# Designing a minibinder against pyruvate synthase subunit PorC

The target is PorC, a subunit of bacterial pyruvate synthase. The binder is a miniprotein of 82 residues.

Target sequence: MGVESDVGRRWVEVRWHGRGGQGVVTASNLLAESALLDNLYFQSLPEFGAERSGAPVVAYTRIADTPIPFRFPVQEPHIVVVLDYTLWGHLPVVLGLRPGGLLLVNTPASPQVVVRSLGWPLATVATLDATAIAQATLGRPIPNVPILGGLLRLRPVVSLEAVQATLRQRLSARLGHQAMQANLQAFERGYQQVQSWEGR

Starting binder sequence: MEITITKKGKSVNFVFYVEVKGYLLMQSNRIEVDKDFTDEQVIEEVKKEIFLILSDNGVDDEEIDDFLEGADVKLINVPEDQ

The predicted pose of the binder on its target:
Amino acid sequence: MGVESDVGRRWVEVRWHGRGGQGVVTASNLLAESALLDNLYFQSLPEFGAERSGAPVVAYTRIADTPIPFRFPVQEPHIVVVLDYTLWGHLPVVLGLRPGGLLLVNTPASPQVVVRSLGWPLATVATLDATAIAQATLGRPIPNVPILGGLLRLRPVVSLEAVQATLRQRLSARLGHQAMQANLQAFERGYQQVQSWEGR
Amino acid sequence: MEITITKKGKSVNFVFYVEVKGYLLMQSNRIEVDKDFTDEQVIEEVKKEIFLILSDNGVDDEEIDDFLEGADVKLINVPEDQ
Repeated sequence: MGVESDVGRRWVEVRWHGRGGQGVVTASNLLAESALLDNLYFQSLPEFGAERSGAPVVAYTRIADTPIPFRFPVQEPHIVVVLDYTLWGHLPVVLGLRPGGLLLVNTPASPQVVVRSLGWPLATVATLDATAIAQATLGRPIPNVPILGGLLRLRPVVSLEAVQATLRQRLSARLGHQAMQANLQAFERGYQQVQSWEGR
Repeated sequence: MEITITKKGKSVNFVFYVEVKGYLLMQSNRIEVDKDFTDEQVIEEVKKEIFLILSDNGVDDEEIDDFLEGADVKLINVPEDQ
């Protein structure tokens, strides 16, 4: 059953929340490029606004095995990823999350802590200290790649091989071999370390 | 803007990438055209669809026209195996 919609065999909508400098749009683009390698249709759409360090940033990813007829922002995501937990009390980051969906939060806290703060979520709640992983592997607290690892562990919306290939292609051309290997390690650690609480 | 188009019969798949206000926007989709469309007609139909996508995402019409006029377009015609 996964994150697929009733409109086709695979239809997944992801909303990403974070702040400027945390790689929010890059995370969405990495996922979309991975869908391309898996021969899927995709959209990666930023919510336009001022790009400044610390300002809230939103991005959307759609992935489907059929053409995507919608052109506007995701309103009822199957997956919400929160890259910056400080947004929690200030923005409605979980608004529209479908029952049975996934909420993945970058925090050192356990999923149970997040569940208690939400009340009674009808979703899987997962946490990963992606910032700590990023600091340890990349030398920078940019959580996008390790959180993508956690996402793929819990919802394999694209193949693991496609994500790894995307990381190699995109990062080796821009950042060199050492940085590429560090990002692959960050992804793998996120994949291995994500913790979840399943809501029914 | 970069646009890659693959046509097989009446099926036209495309992928585009464009940087808007510092963000890379990307999408793949499919439209249908008359199988006998020329390459120029196919490109025009794809550009019309991309215009609608960008307009619906809040990009100014004049900026979209500039992106489309400057687009690097690659079109591949794939024979049908029938």

The site on the target centres on a strand running from Tyr41 to Pro46. Beside it lie a helix bearing Val25, Asn29, Glu33 and Leu36, and loops bearing Phe48, Pro67, Ile68 and Arg71. The binder pairs its third strand with the target strand, while its second strand and first helix supply flanking contacts.

All structures and effects described here are computed predictions, judged at the interface rather than measured. Each trial makes one substitution in the current lead, the best design so far, which at first is the starting binder.

## Trial 1: Met26→Phe

Binder Met26, in the third strand, rests against target Asn29, Ala32, Glu33, Phe42 and Ser44, and shares a backbone hydrogen bond with Ser44. The predicted affinity conferred by Met26→Phe trails that of the current lead.

Phenylalanine keeps those contacts, but the binder shifts. It gains new contacts with target Phe42 and Phe48, while binder Asn13, Val20 and Tyr23 lose their links to target Tyr41, Phe48 and Val25, respectively. A rigid ring probably fits this spot less readily than flexible methionine.

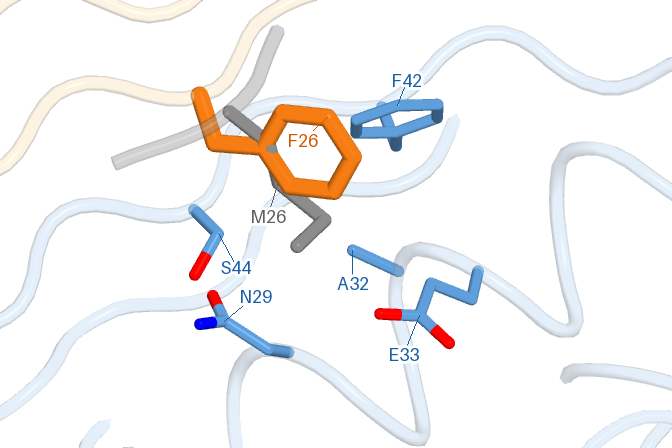
Met26→Phe near target Asn29, Ala32, Glu33, Phe42 and Ser44, with the old side chain gray, the new one orange and target residues blue. These views use one predicted model apiece and draw its polar contacts as dashes; the text follows the consensus of the predictions, so the two can differ.

## Trial 2: Val59→His

Binder Val59 sits in a loop and only grazes target Phe48. The Val59→His variant is predicted to be strongly affinity-lowering.

Histidine makes fuller contact with Phe48, but the salt bridge between binder Asp56 and target Arg71 disappears. The larger, more polar side chain may disturb the neighbouring end of the helix, costing more than its new contact provides.

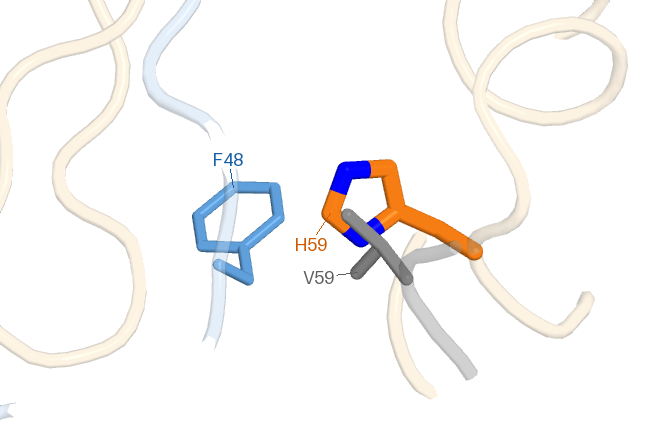
Val59→His beside target Phe48.

## Trial 3: Arg30→Phe

Binder Arg30, in the third strand, lies against target Tyr41 and Pro67. For Arg30→Phe, modelled binding shows a large loss relative to the current lead.

Phenylalanine touches the same residues, so the contacts do not explain the loss. Arginine's charge or flexibility may matter here.

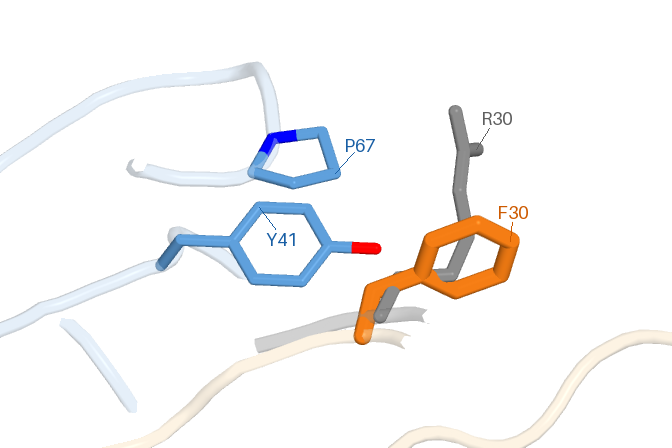
Arg30→Phe with target Tyr41 and Pro67.

## Trial 4: Leu24→Trp

Binder Leu24, also in the third strand, hydrogen-bonds through its backbone to target Asn29. With Leu24→Trp, the expected affinity falls below that of the current lead.

Tryptophan contacts target Val25, Pro46 and Phe48, and its backbone bond goes to Pro46 instead. The binder shifts as in trial 1, with the same gains and losses elsewhere. The new contacts apparently do not compensate for giving up the original arrangement.

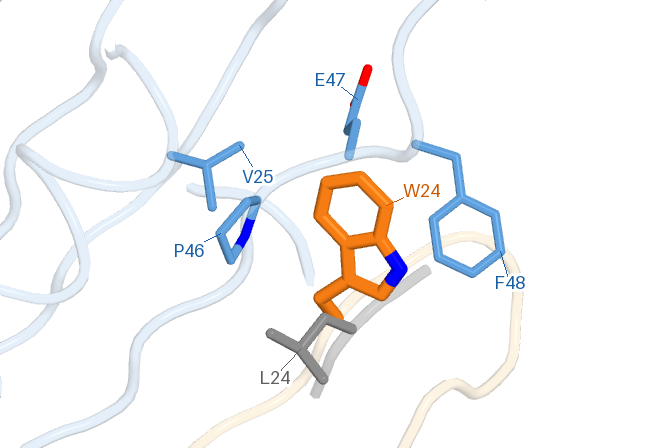
Leu24→Trp near target Val25, Pro46, Glu47 and Phe48, with the old binder laid onto the new pose.

## Trial 5: Tyr23→Asp

Binder Tyr23, early in the third strand, leans on target Val25 and Pro46. The prediction classes Tyr23→Asp as roughly affinity-preserving, and the current lead stays.

Aspartate touches both residues, and binder Gln27 gains a hydrogen bond to target Gln43. Since a small, charged side chain serves about as well, the aromatic ring seems dispensable.

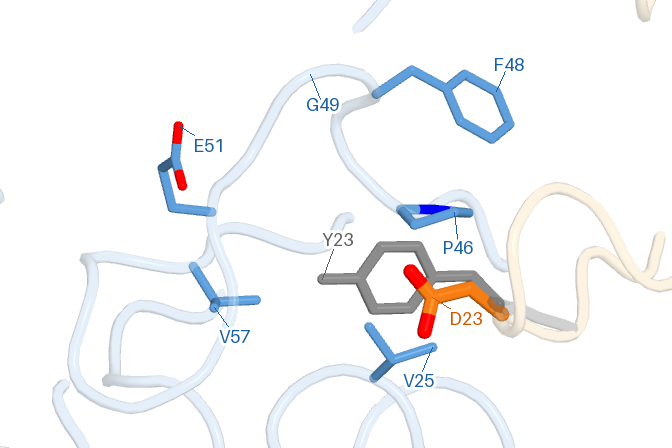
Tyr23→Asp among target Val25, Pro46, Phe48, Gly49, Glu51 and Val57.

## Trial 6: Ser28→Val

Binder Ser28, in the third strand, sits against target Phe42 and hydrogen-bonds to its backbone through both main chain and side chain. Computed binding for Ser28→Val shows a large loss against the current lead.

The variant cannot be placed reliably on the target, so its contacts are unknown. Valine lacks the hydroxyl and adds a branch, which might crowd the paired strands.

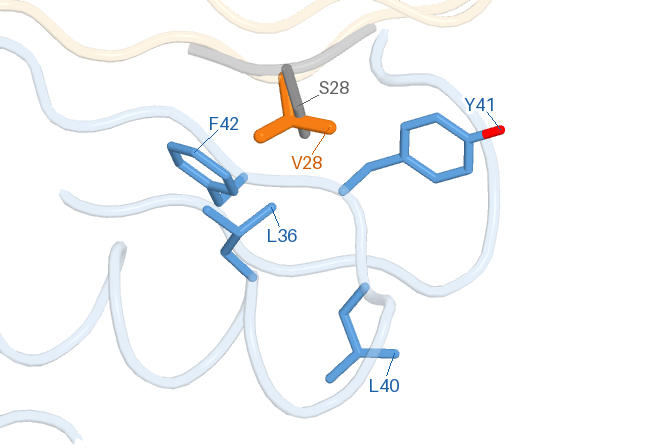
Ser28→Val near target Leu36, Leu40, Tyr41 and Phe42, with the variant laid onto the earlier design's pose.

## Trial 7: Tyr17→Arg

Binder Tyr17, in the second strand, only brushes target Leu36. The predicted affinity conferred by Tyr17→Arg exceeds that of the current lead, and the substitution is carried forward.

Arginine lightly touches target Glu33 and Leu36, and binder Leu24 now nestles against target Asn29. A positive charge near Glu33 is plausibly favorable, though such light contact leaves the cause uncertain.

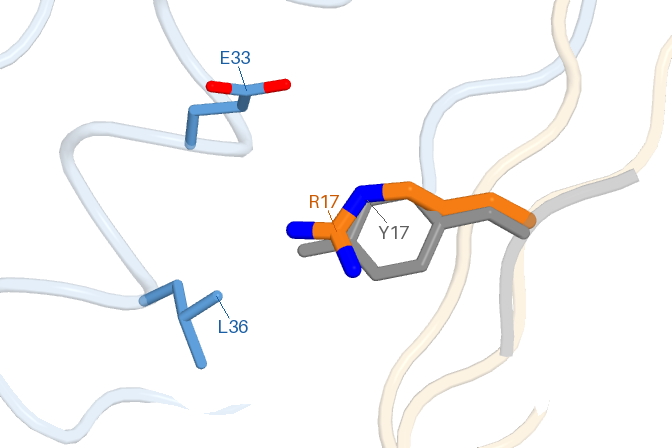
Tyr17→Arg near target Glu33 and Leu36.

## Trial 8: Leu24→Ala

In the current lead, binder Leu24 both rests against target Asn29 and forms a backbone hydrogen bond to it. Leu24→Ala is predicted to be affinity-lowering.

Alanine's backbone bonds to target Pro46 instead, and the shift of trials 1 and 4 returns. Both a larger and a smaller side chain move the binder this way, suggesting that leucine's intermediate size helps hold it in place.

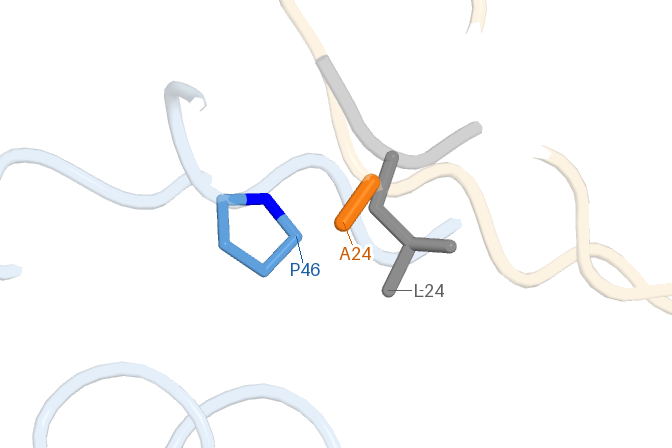
Leu24→Ala beside target Pro46, with the old binder laid onto the new pose.

## Trial 9: Ile53→Phe

Binder Ile53, in the first helix, touches target Arg71. Modelled binding for Ile53→Phe shows a gain, and this variant, which retains Arg17, becomes the current lead.

Phenylalanine keeps the Arg71 contact and also reaches target Gln43 and Leu45. The ring probably fills space between the binder's helix and the target's strand, and aromatic faces sit well against arginine. Binder Ser28 loses its side-chain hydrogen bond, so that bond alone is unlikely to explain trial 6.

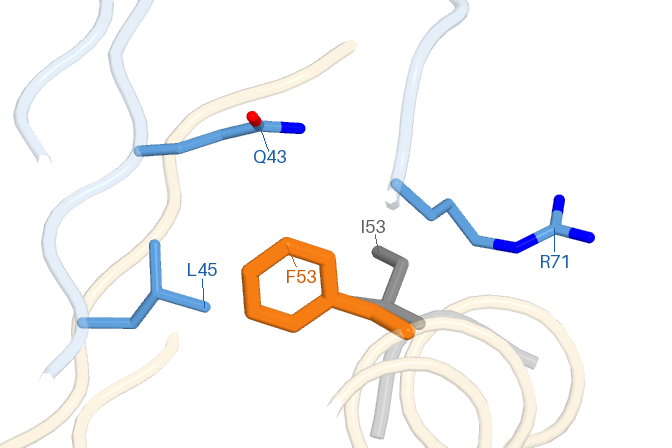
Ile53→Phe with target Gln43, Leu45 and Arg71.

## Trial 10: Gln27→Trp

Binder Gln27, midway along the third strand, lies against target Gln43 and, in the current lead, hydrogen-bonds to it. The affinity expected for Gln27→Trp trails that of the current lead.

Tryptophan still touches Gln43 but forms no hydrogen bond and finds no new partner. Either its bulk or the missing bond could be responsible.

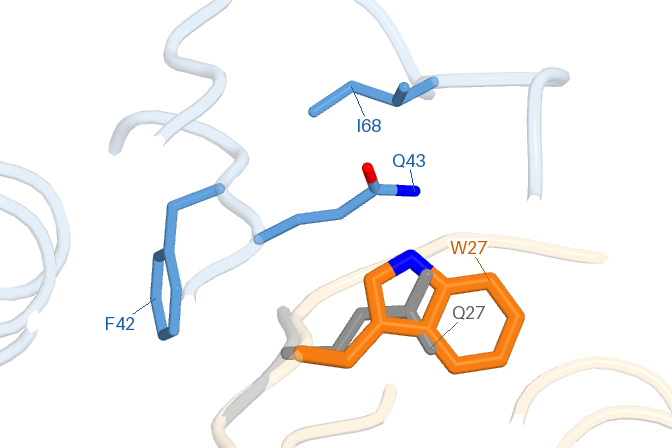
Gln27→Trp near target Phe42, Gln43 and Ile68.

## Trial 11: Gln27→Ser

Serine next replaces binder Gln27, the hydrogen-bond partner of target Gln43. This variant is predicted to preserve affinity, more or less, and the current lead is unchanged.

Serine touches Gln43 but bonds to the backbone of target Phe42, while binder Met26 gains contact with target Ala32. The bond to Gln43 therefore seems replaceable.

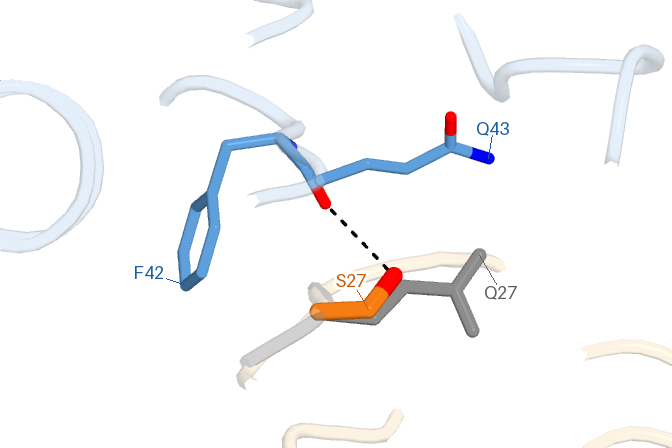
Gln27→Ser beside target Phe42 and Gln43.

## Trial 12: Gln27→Gly

Gln27→Gly removes the binder side chain that meets target Gln43. Computed binding is about level with the current lead, which stays.

Glycine makes only glancing contact with target Phe42 and Gln43, and binder Met26 again reaches Ala32. Since the side chain can go at little predicted cost, tryptophan's problem is more likely bulk than a missing bond.

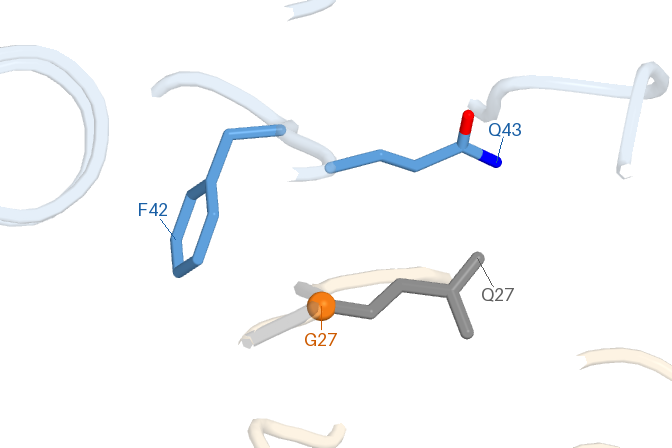
Gln27→Gly beside target Phe42 and Gln43.

## Trial 13: Phe53→Asn

Binder Phe53 spans target Gln43, Leu45 and Arg71. With Phe53→Asn, predicted affinity falls short of the current lead's.

Asparagine touches and hydrogen-bonds to Arg71 but no longer reaches Gln43 or Leu45. Binder Ser28 regains its side-chain bond, while binder Gln27, Asn29 and Leu52 lose links to target Gln43, Ile68 and Arg71, respectively. As with isoleucine, the smaller side chain seems to leave useful surface uncovered.

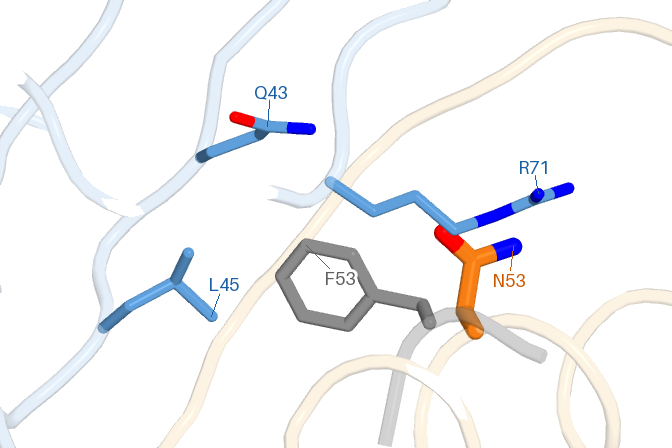
Phe53→Asn with target Gln43, Leu45 and Arg71.

## Trial 14: Arg17→Lys

In the current lead, binder Arg17 now forms a salt bridge with target Glu33. Arg17→Lys is predicted to leave affinity about the same, so arginine stays.

Lysine has no persistent contact with the target, so the salt bridge appears unnecessary. The gain in trial 7 may instead reflect a general charge attraction, or simply the removal of tyrosine.

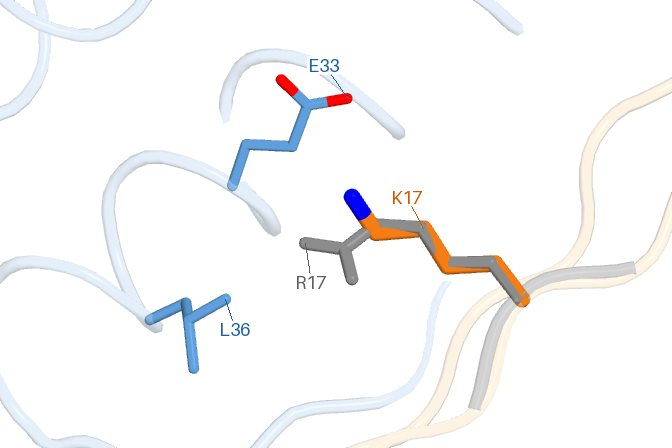
Arg17→Lys near target Glu33 and Leu36.

## Trial 15: Gln27→Lys

Lysine replaces binder Gln27, which touches and hydrogen-bonds to target Gln43. Modelled binding for Gln27→Lys shows a loss relative to the current lead.

Lysine still touches Gln43 but bonds to the backbone of target Ile68, and binder Asn29 loses its own bond to that backbone. Binder Ser28 regains its side-chain bond, while Leu52 loses contact with target Arg71. Like tryptophan, lysine may extend too far for this position, disturbing its neighbours.

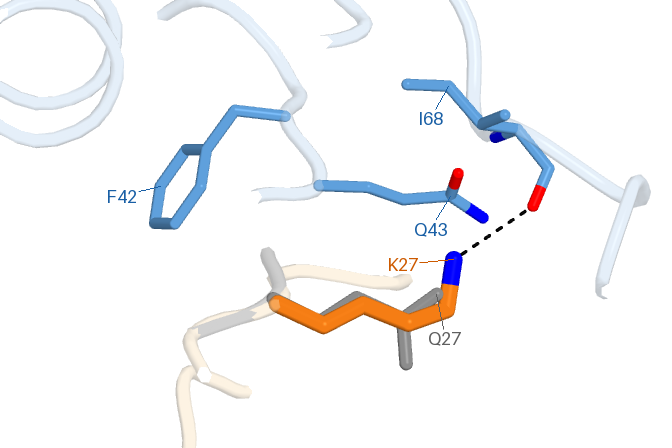
Gln27→Lys near target Phe42, Gln43 and Ile68.

## The final design

The best design overall carries Tyr17→Arg/Ile53→Phe. Its predicted binding is far better than the starting binder's, and its interface is modelled with confidence.

Final binder sequence: MEITITKKGKSVNFVFRVEVKGYLLMQSNRIEVDKDFTDEQVIEEVKKEIFLFLSDNGVDDEEIDDFLEGADVKLINVPEDQ

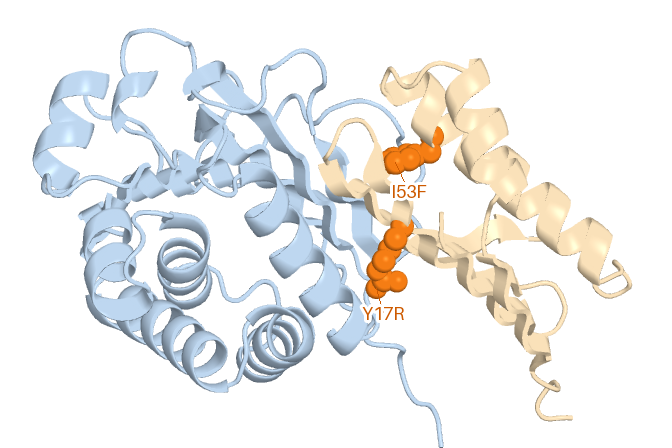
The whole final complex, with the target pale blue, the binder pale orange and the side chains of Tyr17→Arg/Ile53→Phe as orange spheres.

## What this target wants from a binder

The predictions favor a binder strand paired with the target's, with backbone hydrogen bonds from binder Met26 to target Ser44 and from binder Ser28 to target Phe42. Along that strand they prefer mid-sized leucine at 24, flexible methionine at 26, small serine at 28 and arginine at 30. Position 23 tolerates aspartate, and position 27 accepts glutamine or something smaller.

On the binder's helix, they favor phenylalanine at 53, covering target Gln43, Leu45 and Arg71, with Leu52, Asp56 and Asn57 also engaging Arg71. Valine is preferred at 59, beside target Phe48, and arginine or lysine at 17, near target Glu33.

The largest predicted losses come from valine at 28, phenylalanine at 30 and histidine at 59. The predictions also argue against tryptophan or alanine at 24, phenylalanine at 26, tryptophan or lysine at 27, and asparagine at 53. Across this site, a new contact is a poor guide to predicted affinity when it comes at the expense of existing ones.